Ranking side-chain changes in a minibinder for human Abitram

The site on human Protein Abitram poses a mixed chemical problem: greasy and aromatic side chains lie among charged and polar ones, spread over helix, strand and loop. A binder has to cover such a surface without paying too much for the water it displaces. The candidate here is a 73-residue minibinder with two helices. Every structure and binding outcome below is computed, and none comes from a measurement.

Target sequence: MATEPEAAEPVVPSLVDRYFTRWYKPDVKGKFCEDHCILQHSNRICVITLAESHPVLQSGKTIKSISYQISTNCSRLQNKVSGKFKRGAQFLTELAPLCKIYCSDGEEYTVSSCVRGRLMEVNENILHKPSILQEKPSTEGYIAVVLPKFEESKSITEGLLTQKQYEEVMVKRINATTATS

Starting binder sequence: GREEIAERAEETFNIAMEKFREWFRIFFALDGMEERGEQGTEEYKGNDRRDDELLAEIWTDLAILFDLYLQLQ

Co-folded model of the target and the binder:
């Protein structure tokens, strides 16, 4: 394998960063480190993903199954209403559950919308190959796509952190973990 | 009437959703090609153009959808 030294080259943003702004919700529903990352395109469409710190994405964690069946009578897979006069997709509040992740160690994690809006799509591919969620959480492993109301697009992010603010949360966690006094 | 506007909104939503699924498929293809260093190929350039075209179409659909939702309020 040959390596070639490279002069200073321009930093090219990742494909995700070229198309999306990252927003974060730490400790969703008060669950330590169950952080979510919301990818927002042009202040409108929001893609719900897990942030890298999420326990499910950590080394040694194995997913047994993922389910969009939230309760006996509520499934995010049934986003279309039957009949000729439908009124659109399911409406989600910020705390609306999207899916449950069942890990081989017996732990169960709920992924929440974090964003008010209409559910446009859920990622059915992670049902068939759950490891994709862990391998490519920001792309092929996305959880759902949500469309906020236009008039709420700016307010939707008021409860979310920018990437810089989220980095500060991560620093505080590291300091709290390493602090002994 | 409101029923016609609601039907148009549902149709527009479904159209945008189909386009967004296609856009994601192309987005994932581009991501894989970038990992393999294939940015210079004609396949990559074709996918990149289609990706941009779909995105523009999706934004148009979303603008229409927003207007329809305002009419329903």
């Amino acid at each position: 394998m040959a390596t070639e030294p490279e002069a200073a080259e321009p930093v090219v943003p990742s494909l995700v960063d070229r198309y999306f702004t990252r927003w974060y919700k730490p400790d969703v529903k008060g669950k330590f480190c169950e952080d979510h990352c919301i990818l927002q395109h042009s202040n409108r469409i929001c893609v719900i993903t897990l942030a890298e710190s999420h326990p499910v994405l950590q080394s040694g964690k194995t997913i047994k199954s993922i389910s969009y069946q939230i309760s006996t009578n509520c499934s995010r897979l049934q986003n279309k209403v039957s009949g000729k006069f439908k009124r659109g997709a399911q409406f989600l509040t910020e705390l609306a559950p999207l899916c449950k992740i069942y890990c081989s160690d017996g732990e169960e994690y709920t992924v929440s919308s974090c964003v008010r809006g209409r559910l446009m799509e859920v990622n059915e591919n992670i049902l068939h190959k759950p490891s994709i969620l862990q391998e490519k959480p920001s792309t092929e492993g996305y959880i759902a796509v949500v469309l906020p109301k236009f008039e709420e697009s700016k307010s939707i992010t008021e409860g979310l952190l920018t990437q810089k603010q989220y980095e500060e949360v991560m620093v505080k966690r590291i300091n709290a973990t390493t602090a002994t006094s | 009437g409101r029923e016609e506007i609601a039907e148009r909104a549902e149709e527009t939503f479904n159209i945008a959703m189909e386009k967004f699924r296609e856009w994601f498929r192309i987005f994932f293809a581009l991501d894989g090609m970038e990992e393999r260093g294939e940015q210079g190929t004609e396949e990559y350039k074709g996918n990149d153009r289609r990706d941009d075209e779909l995105l523009a179409e999706i934004w148009t659909d979303l603008a229409i959808l927003f207007d329809l939702y305002l009419q329903l309020q």

Each mutant is built on the best design so far, and its replacements carry forward only if it ranks higher.

1. Problem: Explain what E to G at position 10, W to I at position 23 and D to W at position 51 do to binding. Solution: They impair predicted binding, so the start stays. The first two lie in binder helix 1 and the third in helix 2. Neither design docks reliably, so contacts cannot explain the result.

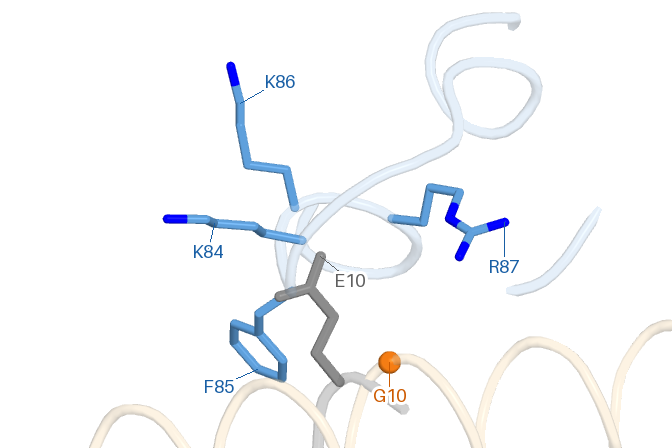
E to G at position 10 with target K84, F85, K86 and R87, showing the old side chain in gray, the new in orange and target residues in blue. These views use one predicted model apiece and draw its polar contacts as dashes; the text follows the consensus of the predictions, so the two can differ.

2. Problem: Is the mutant with F to S at position 24 and E to D at position 34 going to bind worse? Solution: Yes, it is predicted to, and it is set aside. Binder helix 1 loses a ring and has an acid shortened, but without a trustworthy placement on the target, the cause remains open.

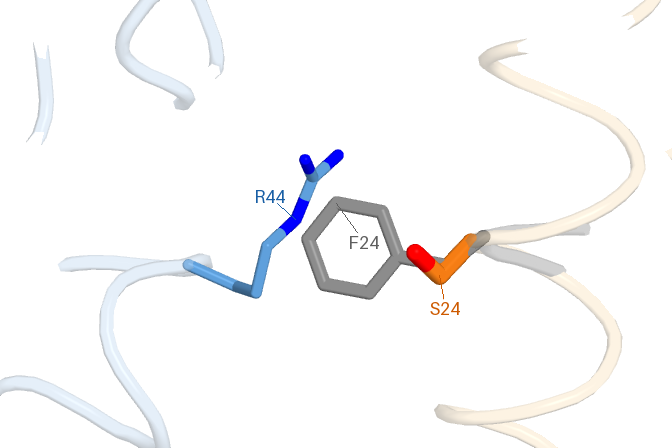
F to S at position 24 with target R44, the old binder laid onto the new pose.

3. Problem: Is A to E at position 6 a gain-of-affinity replacement? Solution: No, predicted affinity is about unchanged, and the start stays. The new glutamate in binder helix 1 rests against K86 in a target loop, whereas the start has no dependable placement. That contact brings no evident advantage.

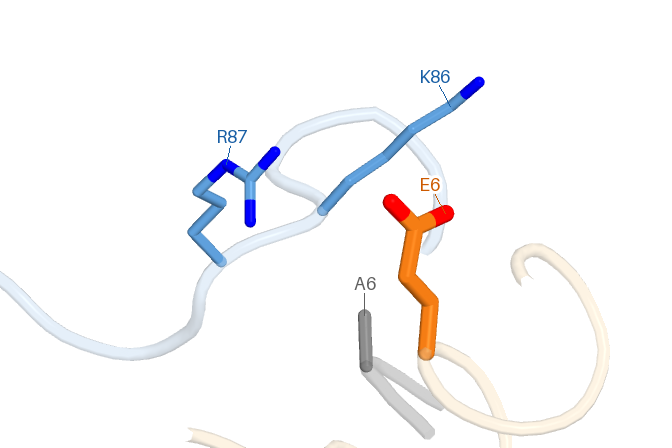
A to E at position 6 with target K86 and R87.

4. Problem: Categorise M to I at position 17, F to W at position 27 and Y to E at position 69, taken together: affinity-enhancing, affinity-reducing or affinity-neutral. Solution: Affinity-reducing in the prediction, so none is kept. The replacements span both binder helices, and the docking is too uncertain to blame any one.

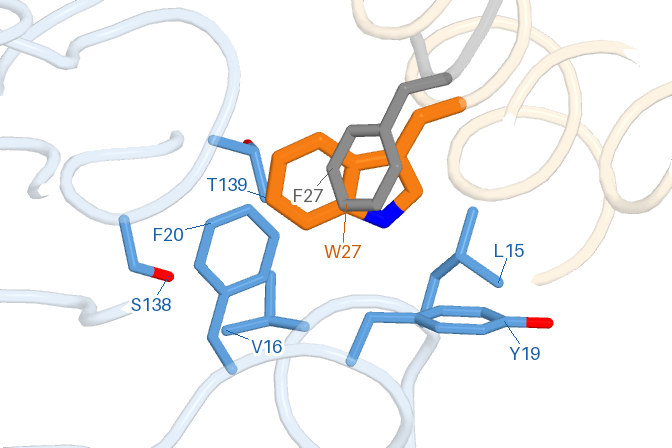
F to W at position 27 with target L15, V16, Y19, F20 and T139.

5. Problem: Do F to L at position 24, G to R at position 32 and D to A at position 51 leave the target bound more firmly? Solution: Yes, far more firmly as modelled, and all three carry forward. The binder now has a definite placement. In its helix 1, L24 lies against target Y142 and R32 forms a salt bridge with target E140, while A51 in helix 2 grazes target Y19. A better hydrophobic fit, a new charge pair and the removal of an acid beside a ring could each help, but their shares cannot be separated.

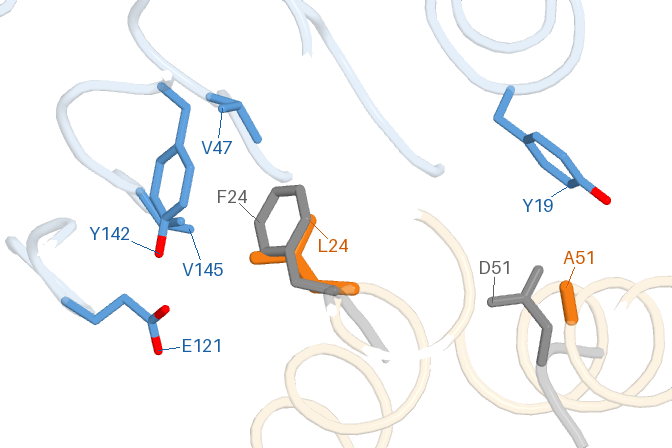
F to L at position 24 and D to A at position 51 with target Y19, V47, E121, Y142 and V145.

6. Problem: With F to L at position 20, does the binder hold more tightly or more loosely than the best design so far? Solution: Neither; it is expected to bind about as well, and the replacement is dropped. In helix 1, binder F20 covers target strand residues H41, I45 and V145, whereas leucine meets target M120 and V145. The binder shifts, moving its F13 from target R118 and L147 to R87 and G88, which may compensate for the smaller side chain.

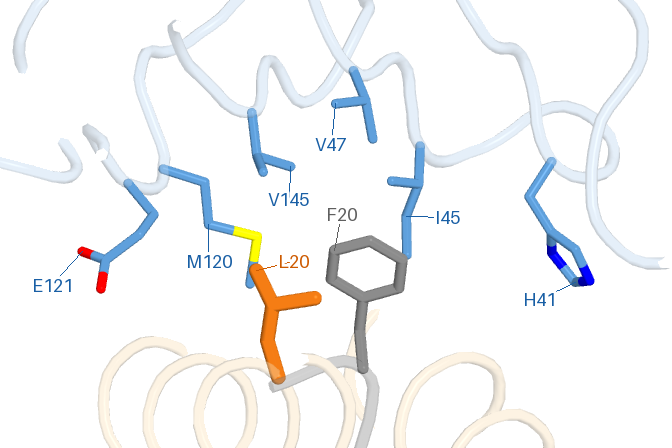
F to L at position 20 with target H41, I45, M120 and V145.

7. Problem: Explain what F to T at position 20, W to K at position 59 and F to L at position 66 do to binding. Solution: They impair modelled binding and are discarded. Binder T20 only brushes the strand surface that phenylalanine covers. In helix 2, W59 lies against target S42 and N43, but lysine scarcely reaches N43; L66 still meets target F150. Losing three aromatic side chains probably leaves too little surface buried.

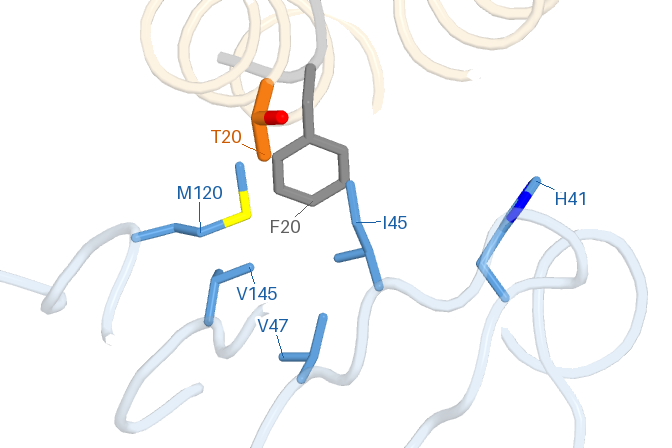
F to T at position 20 with target H41, I45, M120 and V145.

8. Problem: Is the mutant with R to D at position 32 and W to Y at position 59 going to bind worse? Solution: Yes, worse by prediction, so neither is kept. Binder R32 pairs with target E140, whereas aspartate puts a like charge beside it. D32 does bridge to target K136, but binder D31 loses its own bridge there. Binder Y59 keeps target N43 and loses S42. Charge repulsion and reduced coverage may both contribute.

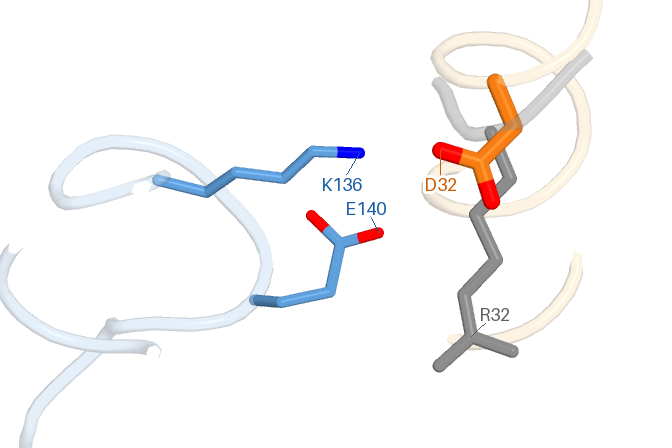
R to D at position 32 with target K136 and E140.

9. Problem: Do F to L at position 20, F to L at position 27 and Y to L at position 69 bring a gain of affinity? Solution: No, they reduce predicted affinity and are dropped. The binder shifts: its L20 loses target H41, its L27 loses target V16 and T139, and its position 69 moves from target F150 to R118. Since the position 20 replacement is about neutral alone, the cost probably involves the others or the combination.

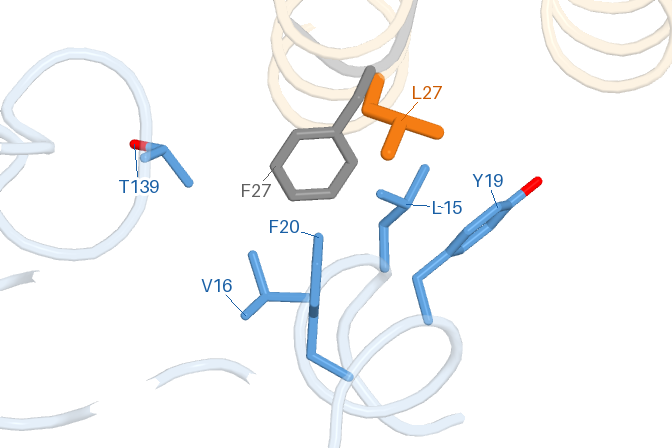
F to L at position 27 with target L15, V16, Y19, F20 and T139.

10. Problem: Categorise F to L at position 20, W to L at position 23 and L to T at position 55: affinity-enhancing, affinity-reducing or affinity-neutral. Solution: Affinity-reducing as computed, so none carries forward. Binder W23 lies against target Y19, F20 and H41, while leucine only skims H41 and N43. In helix 2, binder T55 gains a hydrogen bond to target H41 but gives up leucine's contact with Y19. The binder also shifts, parting its L24 from target Y142. Uncovering these target rings plausibly outweighs the new bond.

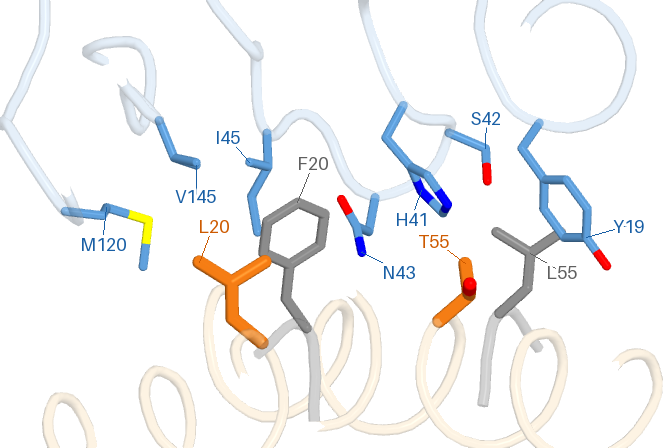
F to L at position 20 and L to T at position 55 with target Y19, H41, N43, M120 and V145.

11. Problem: Does L to V at position 65 leave the target bound more firmly? Solution: No, about as firmly in the model, and leucine stays. Both side chains reach from binder helix 2 to target F150, so the smaller one seems sufficient. Elsewhere, new contacts with target K84 and F85 accompany losses at R118, M120 and E121.

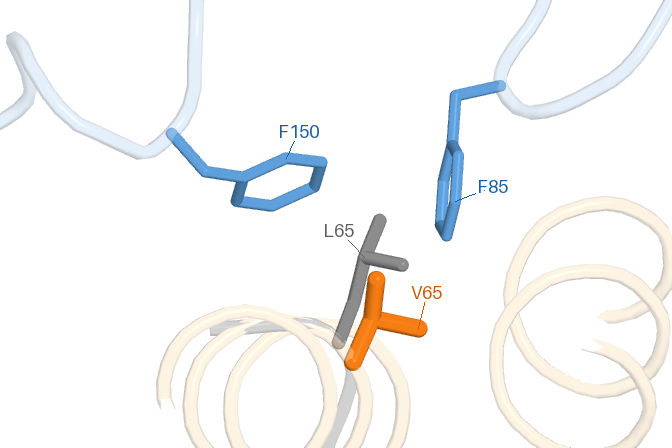
L to V at position 65 with target F85 and F150.

12. Problem: With M to V at position 17 and L to E at position 70, does the binder hold more tightly or more loosely than the best design so far? Solution: More tightly, the prediction says, and both carry forward. Binder M17 touches target I45 and M120, while valine keeps only M120. Nearby, binder F20 trades target H41 for V47. Position 70 in helix 2 makes no lasting target contact either way. Compact valine may let its neighbours settle better, and glutamate may suit a spot facing water, but neither is tested alone.

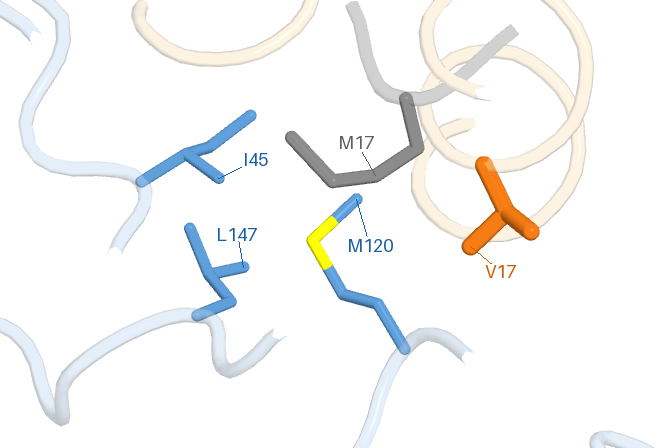
M to V at position 17 with target I45, M120 and L147.

13. Problem: Explain what F to L at position 66 does to binding. Solution: It slightly impairs predicted binding, so phenylalanine stays. Binder F66 rests against target R44, L147 and F150, whereas leucine loses L147 and only just reaches the others. The broad ring probably spans this patch better.

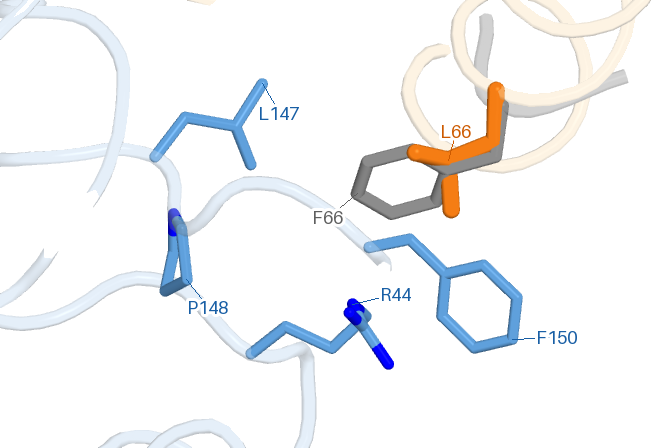
F to L at position 66 with target R44, L147, P148 and F150.

14. Problem: Is the mutant with Y to L at position 69 going to bind worse? Solution: No, about equally by prediction, and tyrosine stays. Near the end of binder helix 2, both residues lean on target R118, and leucine also reaches F85. The ring and hydroxyl appear dispensable here.

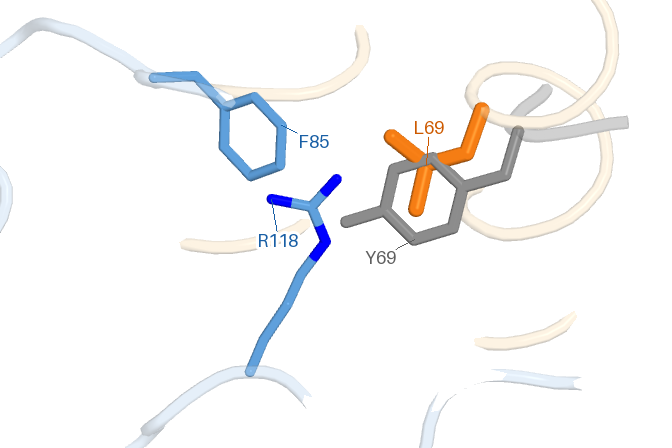
Y to L at position 69 with target F85 and R118.

15. Problem: Do W to L at position 23 and F to L at position 27 bring a gain of affinity? Solution: No, they reduce computed affinity and are discarded. Binder W23 covers target Y19 and F20, but leucine there holds no consistent contact. Binder L27 keeps those target rings yet loses L15 and V16 in the target helix. Leucine seems too small for this surface, in line with mutants 9 and 10, although neither replacement is isolated.

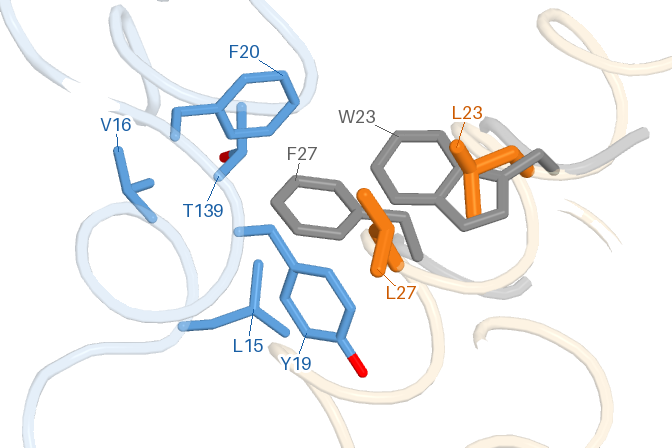
F to L at position 27 and W to L at position 23 with target L15, V16, Y19, F20 and T139.

16. Problem: Categorise W to F at position 23: affinity-enhancing, affinity-reducing or affinity-neutral. Solution: Slightly affinity-enhancing as modelled, and it carries forward. Phenylalanine preserves tryptophan's contacts with target Y19 and F20. Binder L30 and D31 now meet target L15 in place of binder E34, and D31 hydrogen-bonds to target T139. A smaller ring may seat the helix better while keeping the reach that leucine lacks.

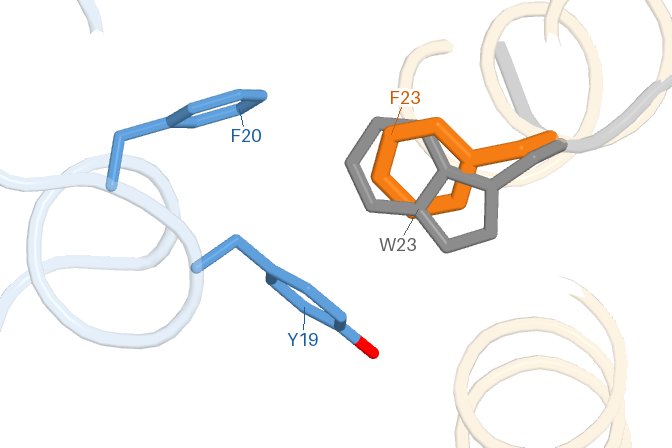
W to F at position 23 with target Y19 and F20.

17. Problem: Does A to L at position 51 leave the target bound more firmly? Solution: No, it is predicted to be held about as firmly, and alanine stays. Binder A51 already rests against target Y19, and leucine finds no further partner, which may be why its bulk adds nothing.

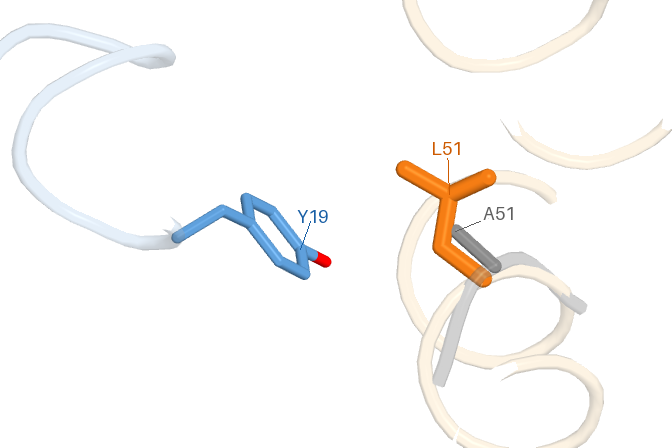
A to L at position 51 with target Y19.

The best design overall is mutant 16, which ranks far above the start and has a confidently predicted interface. It carries M to V at position 17, W to F at position 23, F to L at position 24, G to R at position 32, D to A at position 51 and L to E at position 70.

Final binder sequence: GREEIAERAEETFNIAVEKFREFLRIFFALDRMEERGEQGTEEYKGNDRRADELLAEIWTDLAILFDLYEQLQ

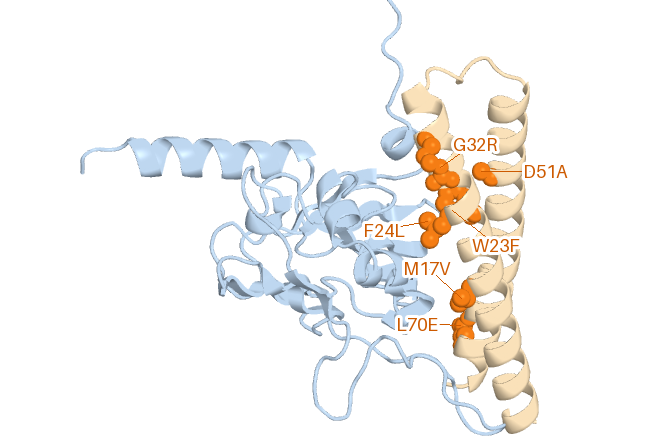
The whole final complex, with the target in pale blue, the binder in pale orange and side chains that differ from the start as orange spheres.

The predictions favor a broad hydrophobic face with matched charges at its edge. In binder helix 1, they favor phenylalanines at positions 23 and 27 over target Y19 and F20, and a sizeable hydrophobe at position 20 against target I45, V47 and V145. Binder V17 on target M120 and binder L24 on target Y142 belong to favored combinations. Binder F13, never varied, covers target A89, R118, M120 and L147.

In binder helix 2, the favored design places F66 against target R44, L147 and F150, W59 against target S42 and N43, and leucines at positions 55 and 62 near target H41 and I45 respectively. Position 51 accepts alanine or leucine, 65 leucine or valine, and 69 tyrosine or leucine. Among the charges, binder R32 and R21 pair with target E140 and E121, binder D31 and E35 with target K136, and binder E34 and D48 with target R18.

The predictions mildly disfavor leucine at binder position 66. On the evidence of combined replacements only, they also advise against an acid at 32, leucine at 23 or 27, threonine at 20 or 55, and giving up the tryptophan at 59.